The target was a YbjN domain-containing protein from Butyricicoccus, or possibly one domain of it, with the sequence: MLSREKLEAYLEKEDIEYHLDEEDPDRILVVFQTKALSNVSLDITILNSRTVLFLSRLPLSVPPEHRAAVCEYITRVNYGVVLGGFEMNLDEGDVNYKIVGALGRENEIDREAFCRLLYLGNSMLDKYAPGILAILYGGKTAAEAYQSFTKSNN

Its site combined a largely hydrophobic helical face with neighbouring loops. The starting design was a 79-residue minibinder: MKMYKDLSPEEQEKQDDYNKLFRLFTKVMAKEKISEEEFLTNVKLAKKYGMEALIKAVEKELSPKDKKKLEKAKKEAGL

A model of the two together, with the target as the first chain:
């Protein structure tokens, strides 16, 4: 059965520090260090008895003049993604990787499945977030940034 | 989609270099301590890839102490 207590137990088994949101105890807050990123924020939210949300947040806000290019970049990346995807709040510039765990009739997620979803967002940020910097500060178009991080020059 | 291990040495180097630049950016936003060595490495990488604008952007967020570290790194790297 999906429960906050079960997810907490999984996090504790992984030796991951976490805390509960003060306003919503079904929202679990985790801070990660990844290979490329320091202090990536991950929100794990039980939306209902069958739905858990993993939201990995980039600590940046895309300036308005770059939002169209970053939007194209993440759209190009997302086309090849099987599980979850990047999203951007076009009004505020926030960029996240979102994964939704939709559970079956038994409302179960085992620890192996949970850990797979837990770490997937961080690995996607490590791989593709640098392309956002190439757009913001490196003068690259979305297509150029995408090619830099997804294709060989061969 | 290529895995890191399947990238050419040039592609791996570029990936690693960009990851260092992004790590500097995220450390600055999180107000973490940054060494003189890390500033120097990243100023050199910013020059290598034409990303000096990143250095300007992170400088705005630094404490006076860390701004001095960055200015020293810029001078050593010839920026």

All structures and binding effects described here were predicted by computation, and none was measured. Binder helix 1 lay across the target loops at Lys35–Asn39 and Leu58–Leu60 and the helical stretch from Lys127 to Tyr137, while binder helix 3 met target Leu133, Tyr137 and Gly138. Substitutions always refer to the binder, and each mutant was compared with the parent, the best design up to that point.

Lys2Gly + Phe25Tyr was predicted to be tolerated, and the parent was retained. In the N-terminal loop, glycine gave up the lysine's contacts with target Lys127 and Ser152. In helix 1, tyrosine rested against target Leu60 and Tyr137 as phenylalanine had, suggesting room for a hydroxyl on the ring.

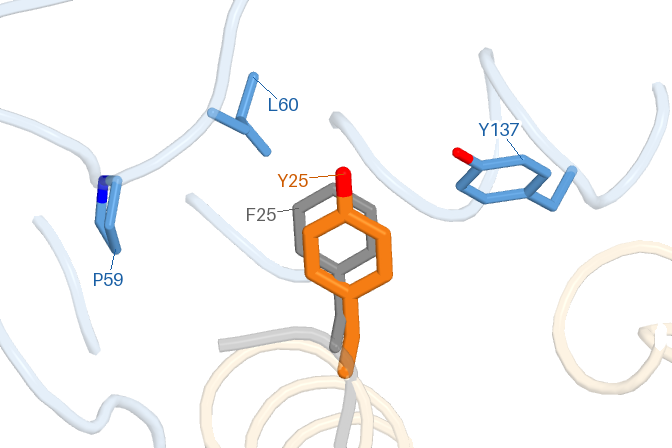
Phe25Tyr beside target Pro59, Leu60 and Tyr137, with the old side chain in gray, the new one in orange and target residues in blue. In every panel, a dashed line is a polar contact in that particular model; only those that persist from model to model count as bonds in the text.

For Asn19Gln + Phe22Leu, both in helix 1, the predicted effect was strongly positive, and this mutant became the parent. Asn19 had only touched target Ala36, whereas the longer glutamine also hydrogen-bonded to target Lys35 and the Asp126 backbone. Leu22 kept target Leu37, Ala129 and Leu133, exchanging Leu58 and Leu60 for Pro130. Binder Arg23 and Thr26 added hydrogen bonds to target Leu37 and Ser38, respectively. A closer fit to this loop may explain the gain, but neither substitution could be credited alone.

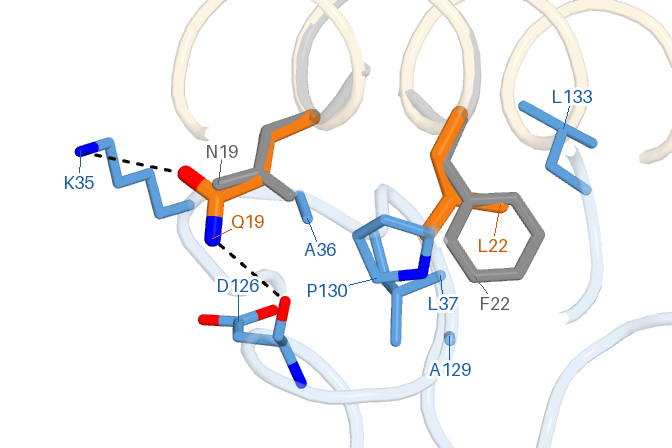
Asn19Gln + Phe22Leu among target Lys35, Ala36, Leu37, Asp126, Ala129, Pro130 and Leu133.

Thr26Tyr greatly reduced predicted binding. The helix 1 threonine had hydrogen-bonded to the backbone and side chain of target Ser38. Tyrosine lay against target Leu37, Leu58 and Pro59 without those bonds, and binder Gln19 lost target Lys35. The added nonpolar contact apparently could not replace a small polar residue fitted to the loop.

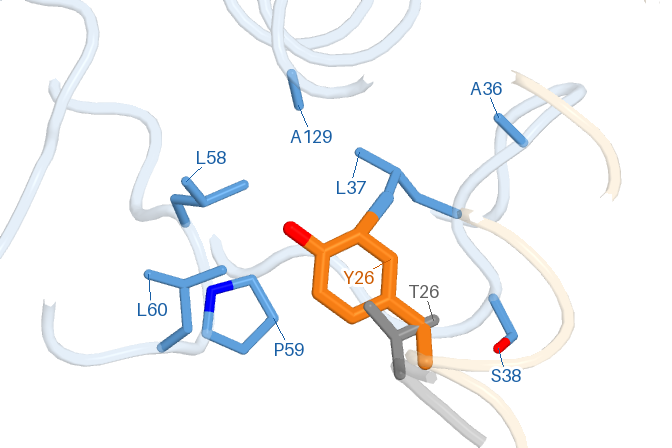
Thr26Tyr near target Leu37, Ser38, Leu58 and Pro59.

Glu32Tyr was predicted to be severely damaging. Glu32, in the loop after helix 1, had hydrogen-bonded to target Ser38. No reliable binding mode emerged for the mutant, so loss of the carboxylate and added bulk both remained possible causes.

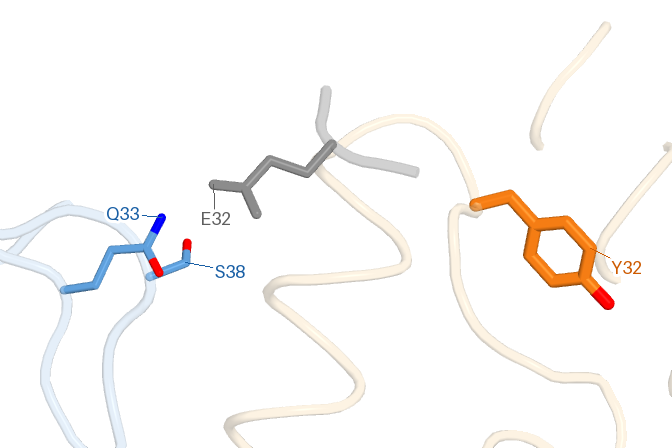
Glu32Tyr, superimposed on the parent's pose, near target Gln33 and Ser38.

With Phe25Trp, predicted binding was reduced. The larger ring kept target Leu60 but traded Tyr137 for Pro59, while binder Leu54 lost target Leu133 and binder Gln19 lost its bond to target Lys35. The indole probably fitted less well than a six-membered ring and disturbed its neighbours.

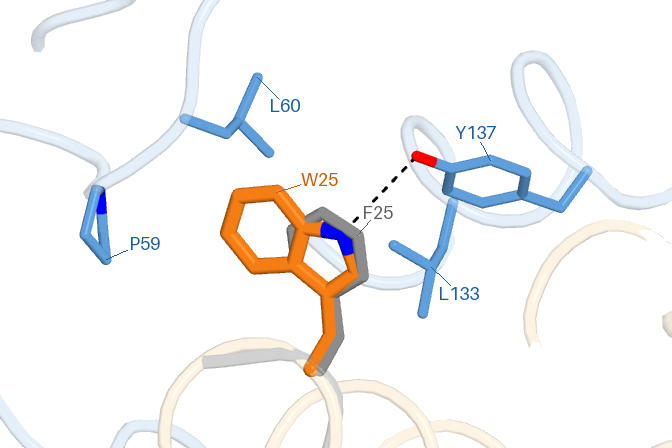
Phe25Trp among target Pro59, Leu60, Leu133 and Tyr137.

The predicted effect of Ala53Phe was strongly negative. The helix 3 alanine had sat against target Tyr137, and the mutant could not be placed on the target with any certainty. A space suited to a methyl group may have been too tight for a ring.

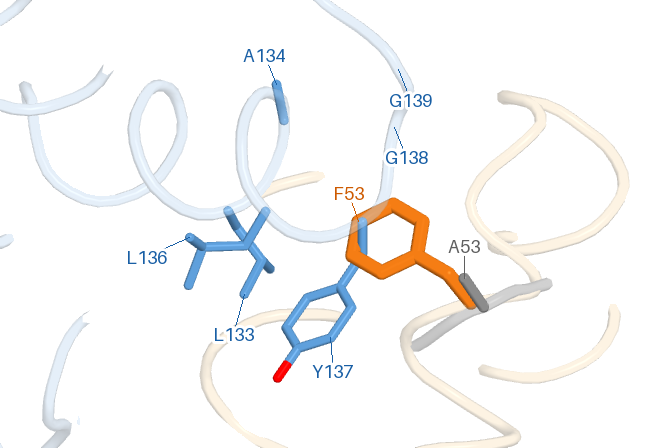
Ala53Phe, superimposed on the parent's pose, beside target Leu133 to Gly139, including Tyr137.

Leu21Ile + Leu22Ile sharply lowered predicted binding. Position 21 in helix 1 only grazed target Leu133 with either side chain, and Ile22 exchanged target Pro130 for Ala36. Binder Asp16 lost a salt bridge to target Lys35, and binder Gln19 also let go of that lysine. Adjacent β-branched residues may have strained the helix, although this mutant could not separate their effects.

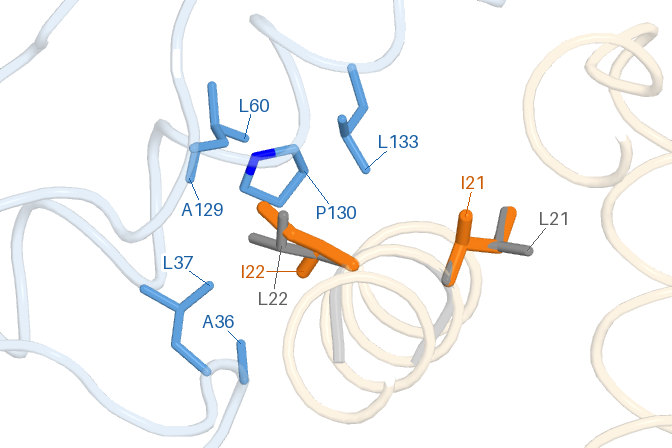
Leu21Ile + Leu22Ile near target Ala36, Leu37, Ala129, Pro130 and Leu133.

Leu21Ile alone was also predicted to be severely damaging, so the preceding loss could not be assigned to Ile22. The faint contact with target Leu133 persisted and did not explain the result. Binder Gln19 again lost target Lys35, and binder Met1 lost target Lys127, suggesting an indirect effect on the shape or seating of helix 1.

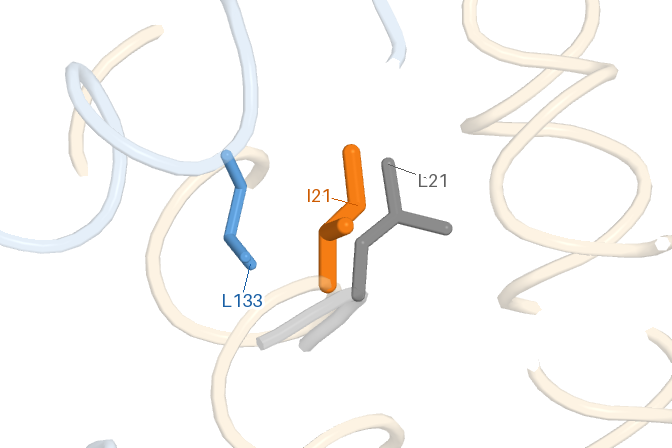
Leu21Ile beside target Leu133.

Predicted binding fell steeply with Phe25Leu + Glu32Asn. The pair removed both the ring that met target Leu60 and Tyr137 and the carboxylate that bonded to target Ser38. The model gave no dependable arrangement of the complex, and either substitution could have been responsible.

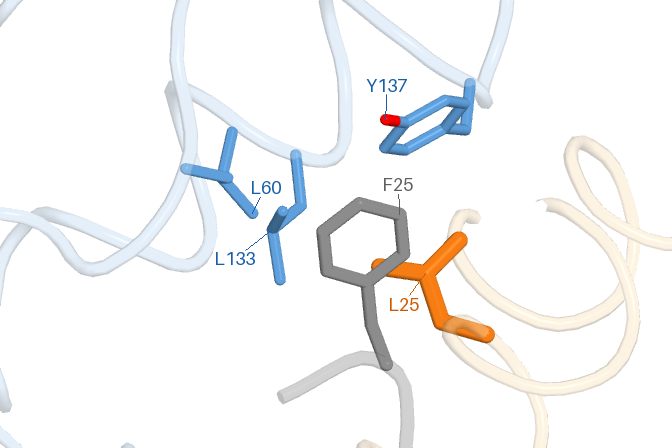
Phe25Leu near target Leu60, Leu133 and Tyr137.

Glu32Ala had a strongly negative predicted effect. Alanine lost the hydrogen bond to target Ser38 and made no lasting contact in its place. Since small and bulky replacements had both fared poorly, the glutamate's reach and charge seemed more important than simple crowding.

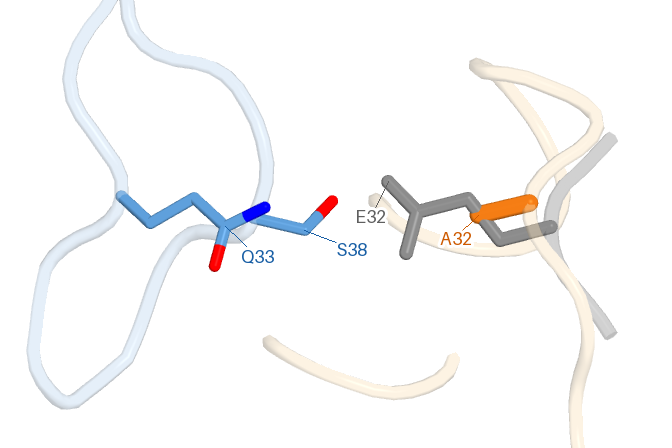
Glu32Ala near target Gln33 and Ser38.

Lys14Val left predicted binding essentially unchanged, and it was not carried forward. The helix 1 lysine had hydrogen-bonded to target Ser148, whereas valine merely brushed target Phe149. This peripheral bond probably contributed little, as is common for flexible surface side chains.

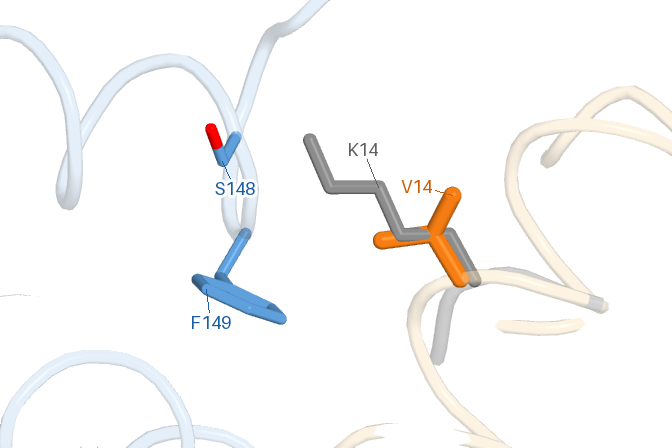
Lys14Val beside target Ser148 and Phe149.

Gln15Val + Leu22Lys was predicted to be highly damaging. In the parent, Gln15 in helix 1 had only marginal contact with target Lys127 and Phe149, while Leu22 nestled among target Leu37, Ala129, Pro130 and Leu133. The mutant had no well-defined position on the target. Burying a charge among these nonpolar residues was a plausible cause, but a contribution from Val15 could not be excluded.

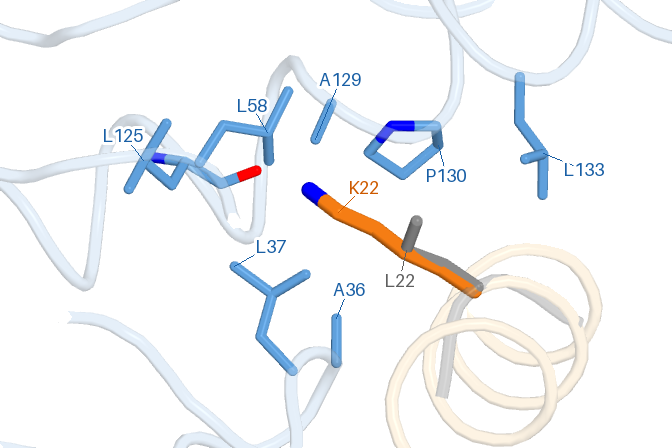
Leu22Lys, superimposed on the parent's pose, among target Leu37, Leu58, Leu125, Ala129, Pro130 and Leu133.

For Met51Val, the predicted effect was negative. The helix 3 methionine had stretched across target Leu133, Ala134, Tyr137 and Gly138, of which valine reached only Tyr137. Binder Thr26 also lost hydrogen bonding to target Ser38. The short, branched side chain seemed unable to cover this shallow surface.

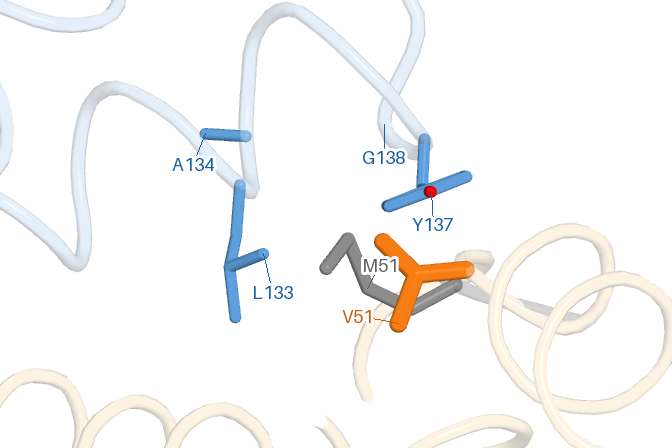
Met51Val against target Leu133, Ala134, Tyr137 and Gly138.

Leu22Tyr was predicted to be advantageous and gave the new parent. Tyrosine kept target Ala129, Pro130 and Leu133, released Leu37, and extended to Ser38, Leu58, Leu125 and Asp126. Binder Arg23 gained a salt bridge to target Asp126 and a hydrogen bond to the Ala36 backbone, although binder Asp16 and Gln19 lost their bonds to target Lys35. The ring probably filled the pocket more fully, with its hydroxyl suiting the polar rim. That could distinguish it from the original phenylalanine, but the two were never compared in the same background.

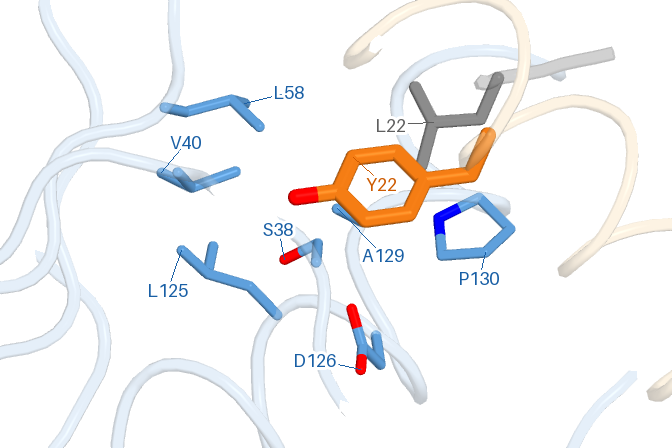
Leu22Tyr among target Ser38, Val40, Leu58, Leu125, Asp126, Ala129 and Pro130.

With Gln15Glu + Lys27Glu, predicted binding was about the same, and the parent was kept. Glu15 turned a marginal contact into a salt bridge with target Lys127 and a hydrogen bond to target Thr150. Further along helix 1, Glu27 skimmed target Asn39, where the lysine had had no consistent partner. The new polar bonds may have done little more than replace interactions with water.

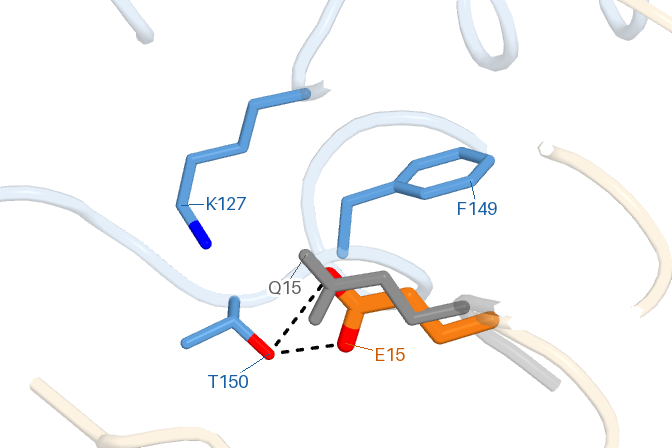
Gln15Glu near target Lys127, Phe149 and Thr150.

Lys27Glu alone was predicted to be tolerated and was not adopted. The glutamate again only just reached target Asn39. Binder Tyr22 and Thr26 gained hydrogen bonds to target Ser38 and Asn39, respectively, while binder Arg23 lost its bond to target Ala36 and binder Leu54 lost target Leu133. Position 27 appeared indifferent to the sign of its charge, which also implied that Glu15 had added little.

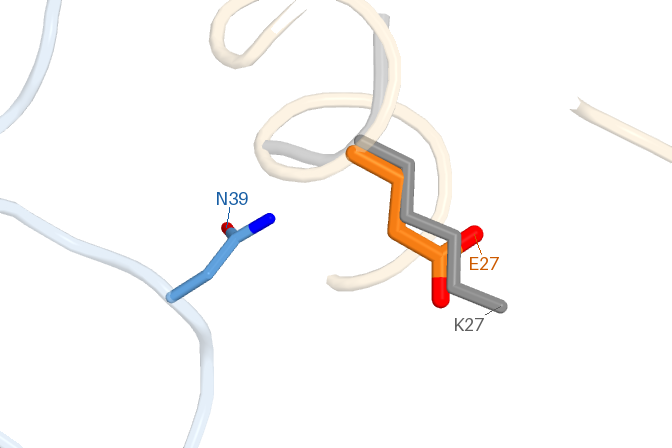
Lys27Glu beside target Asn39.

The best design overall carried Asn19Gln + Phe22Tyr relative to the start. Its predicted binding was greatly improved and its interface was modelled with confidence. Its sequence was: MKMYKDLSPEEQEKQDDYQKLYRLFTKVMAKEKISEEEFLTNVKLAKKYGMEALIKAVEKELSPKDKKKLEKAKKEAGL

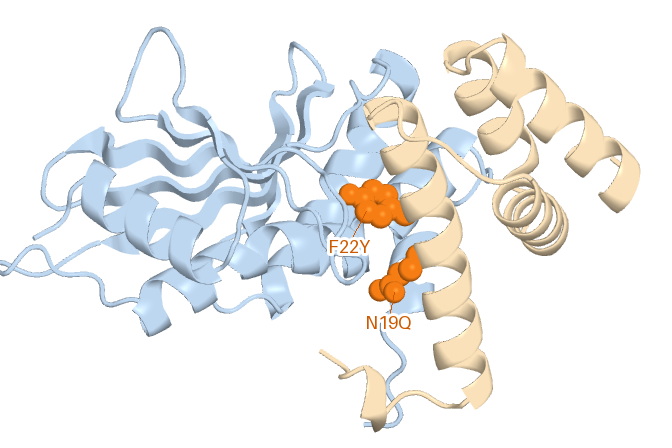
The final complex, with the target in pale blue, the binder in pale orange and side chains that differ from the start as orange spheres.

The predictions favored a nonpolar core bordered by polar contacts to the target loop at Lys35–Asn39. At binder position 22, tyrosine was preferred to leucine in the pocket lined by target Leu58, Leu125, Ala129, Pro130 and Leu133. Position 25 suited a six-membered aromatic ring against target Leu60, and binder Tyr18, never varied, covered target Pro130 and Phe149. Around target Tyr137, helix 3 was best served by a long, flexible hydrophobic residue at 51 and a small one at 53, alongside Leu54 and Ala57.

At the border, the predictions favored glutamate at binder position 32, within reach of target Ser38 or Asn39, and the small threonine at 26. Binder Arg23, also never varied, linked the target loop backbone to target Asp126. Gln19 arrived with the largest gain but had no steady contact in the final model, leaving its own role uncertain. The predictions disfavored larger rings at binder positions 25, 26 and 53, valine at 51, isoleucine at 21, replacement of Glu32 and probably a buried charge at 22, while the substitutions tried at peripheral positions 2, 14, 15 and 27 offered no gain.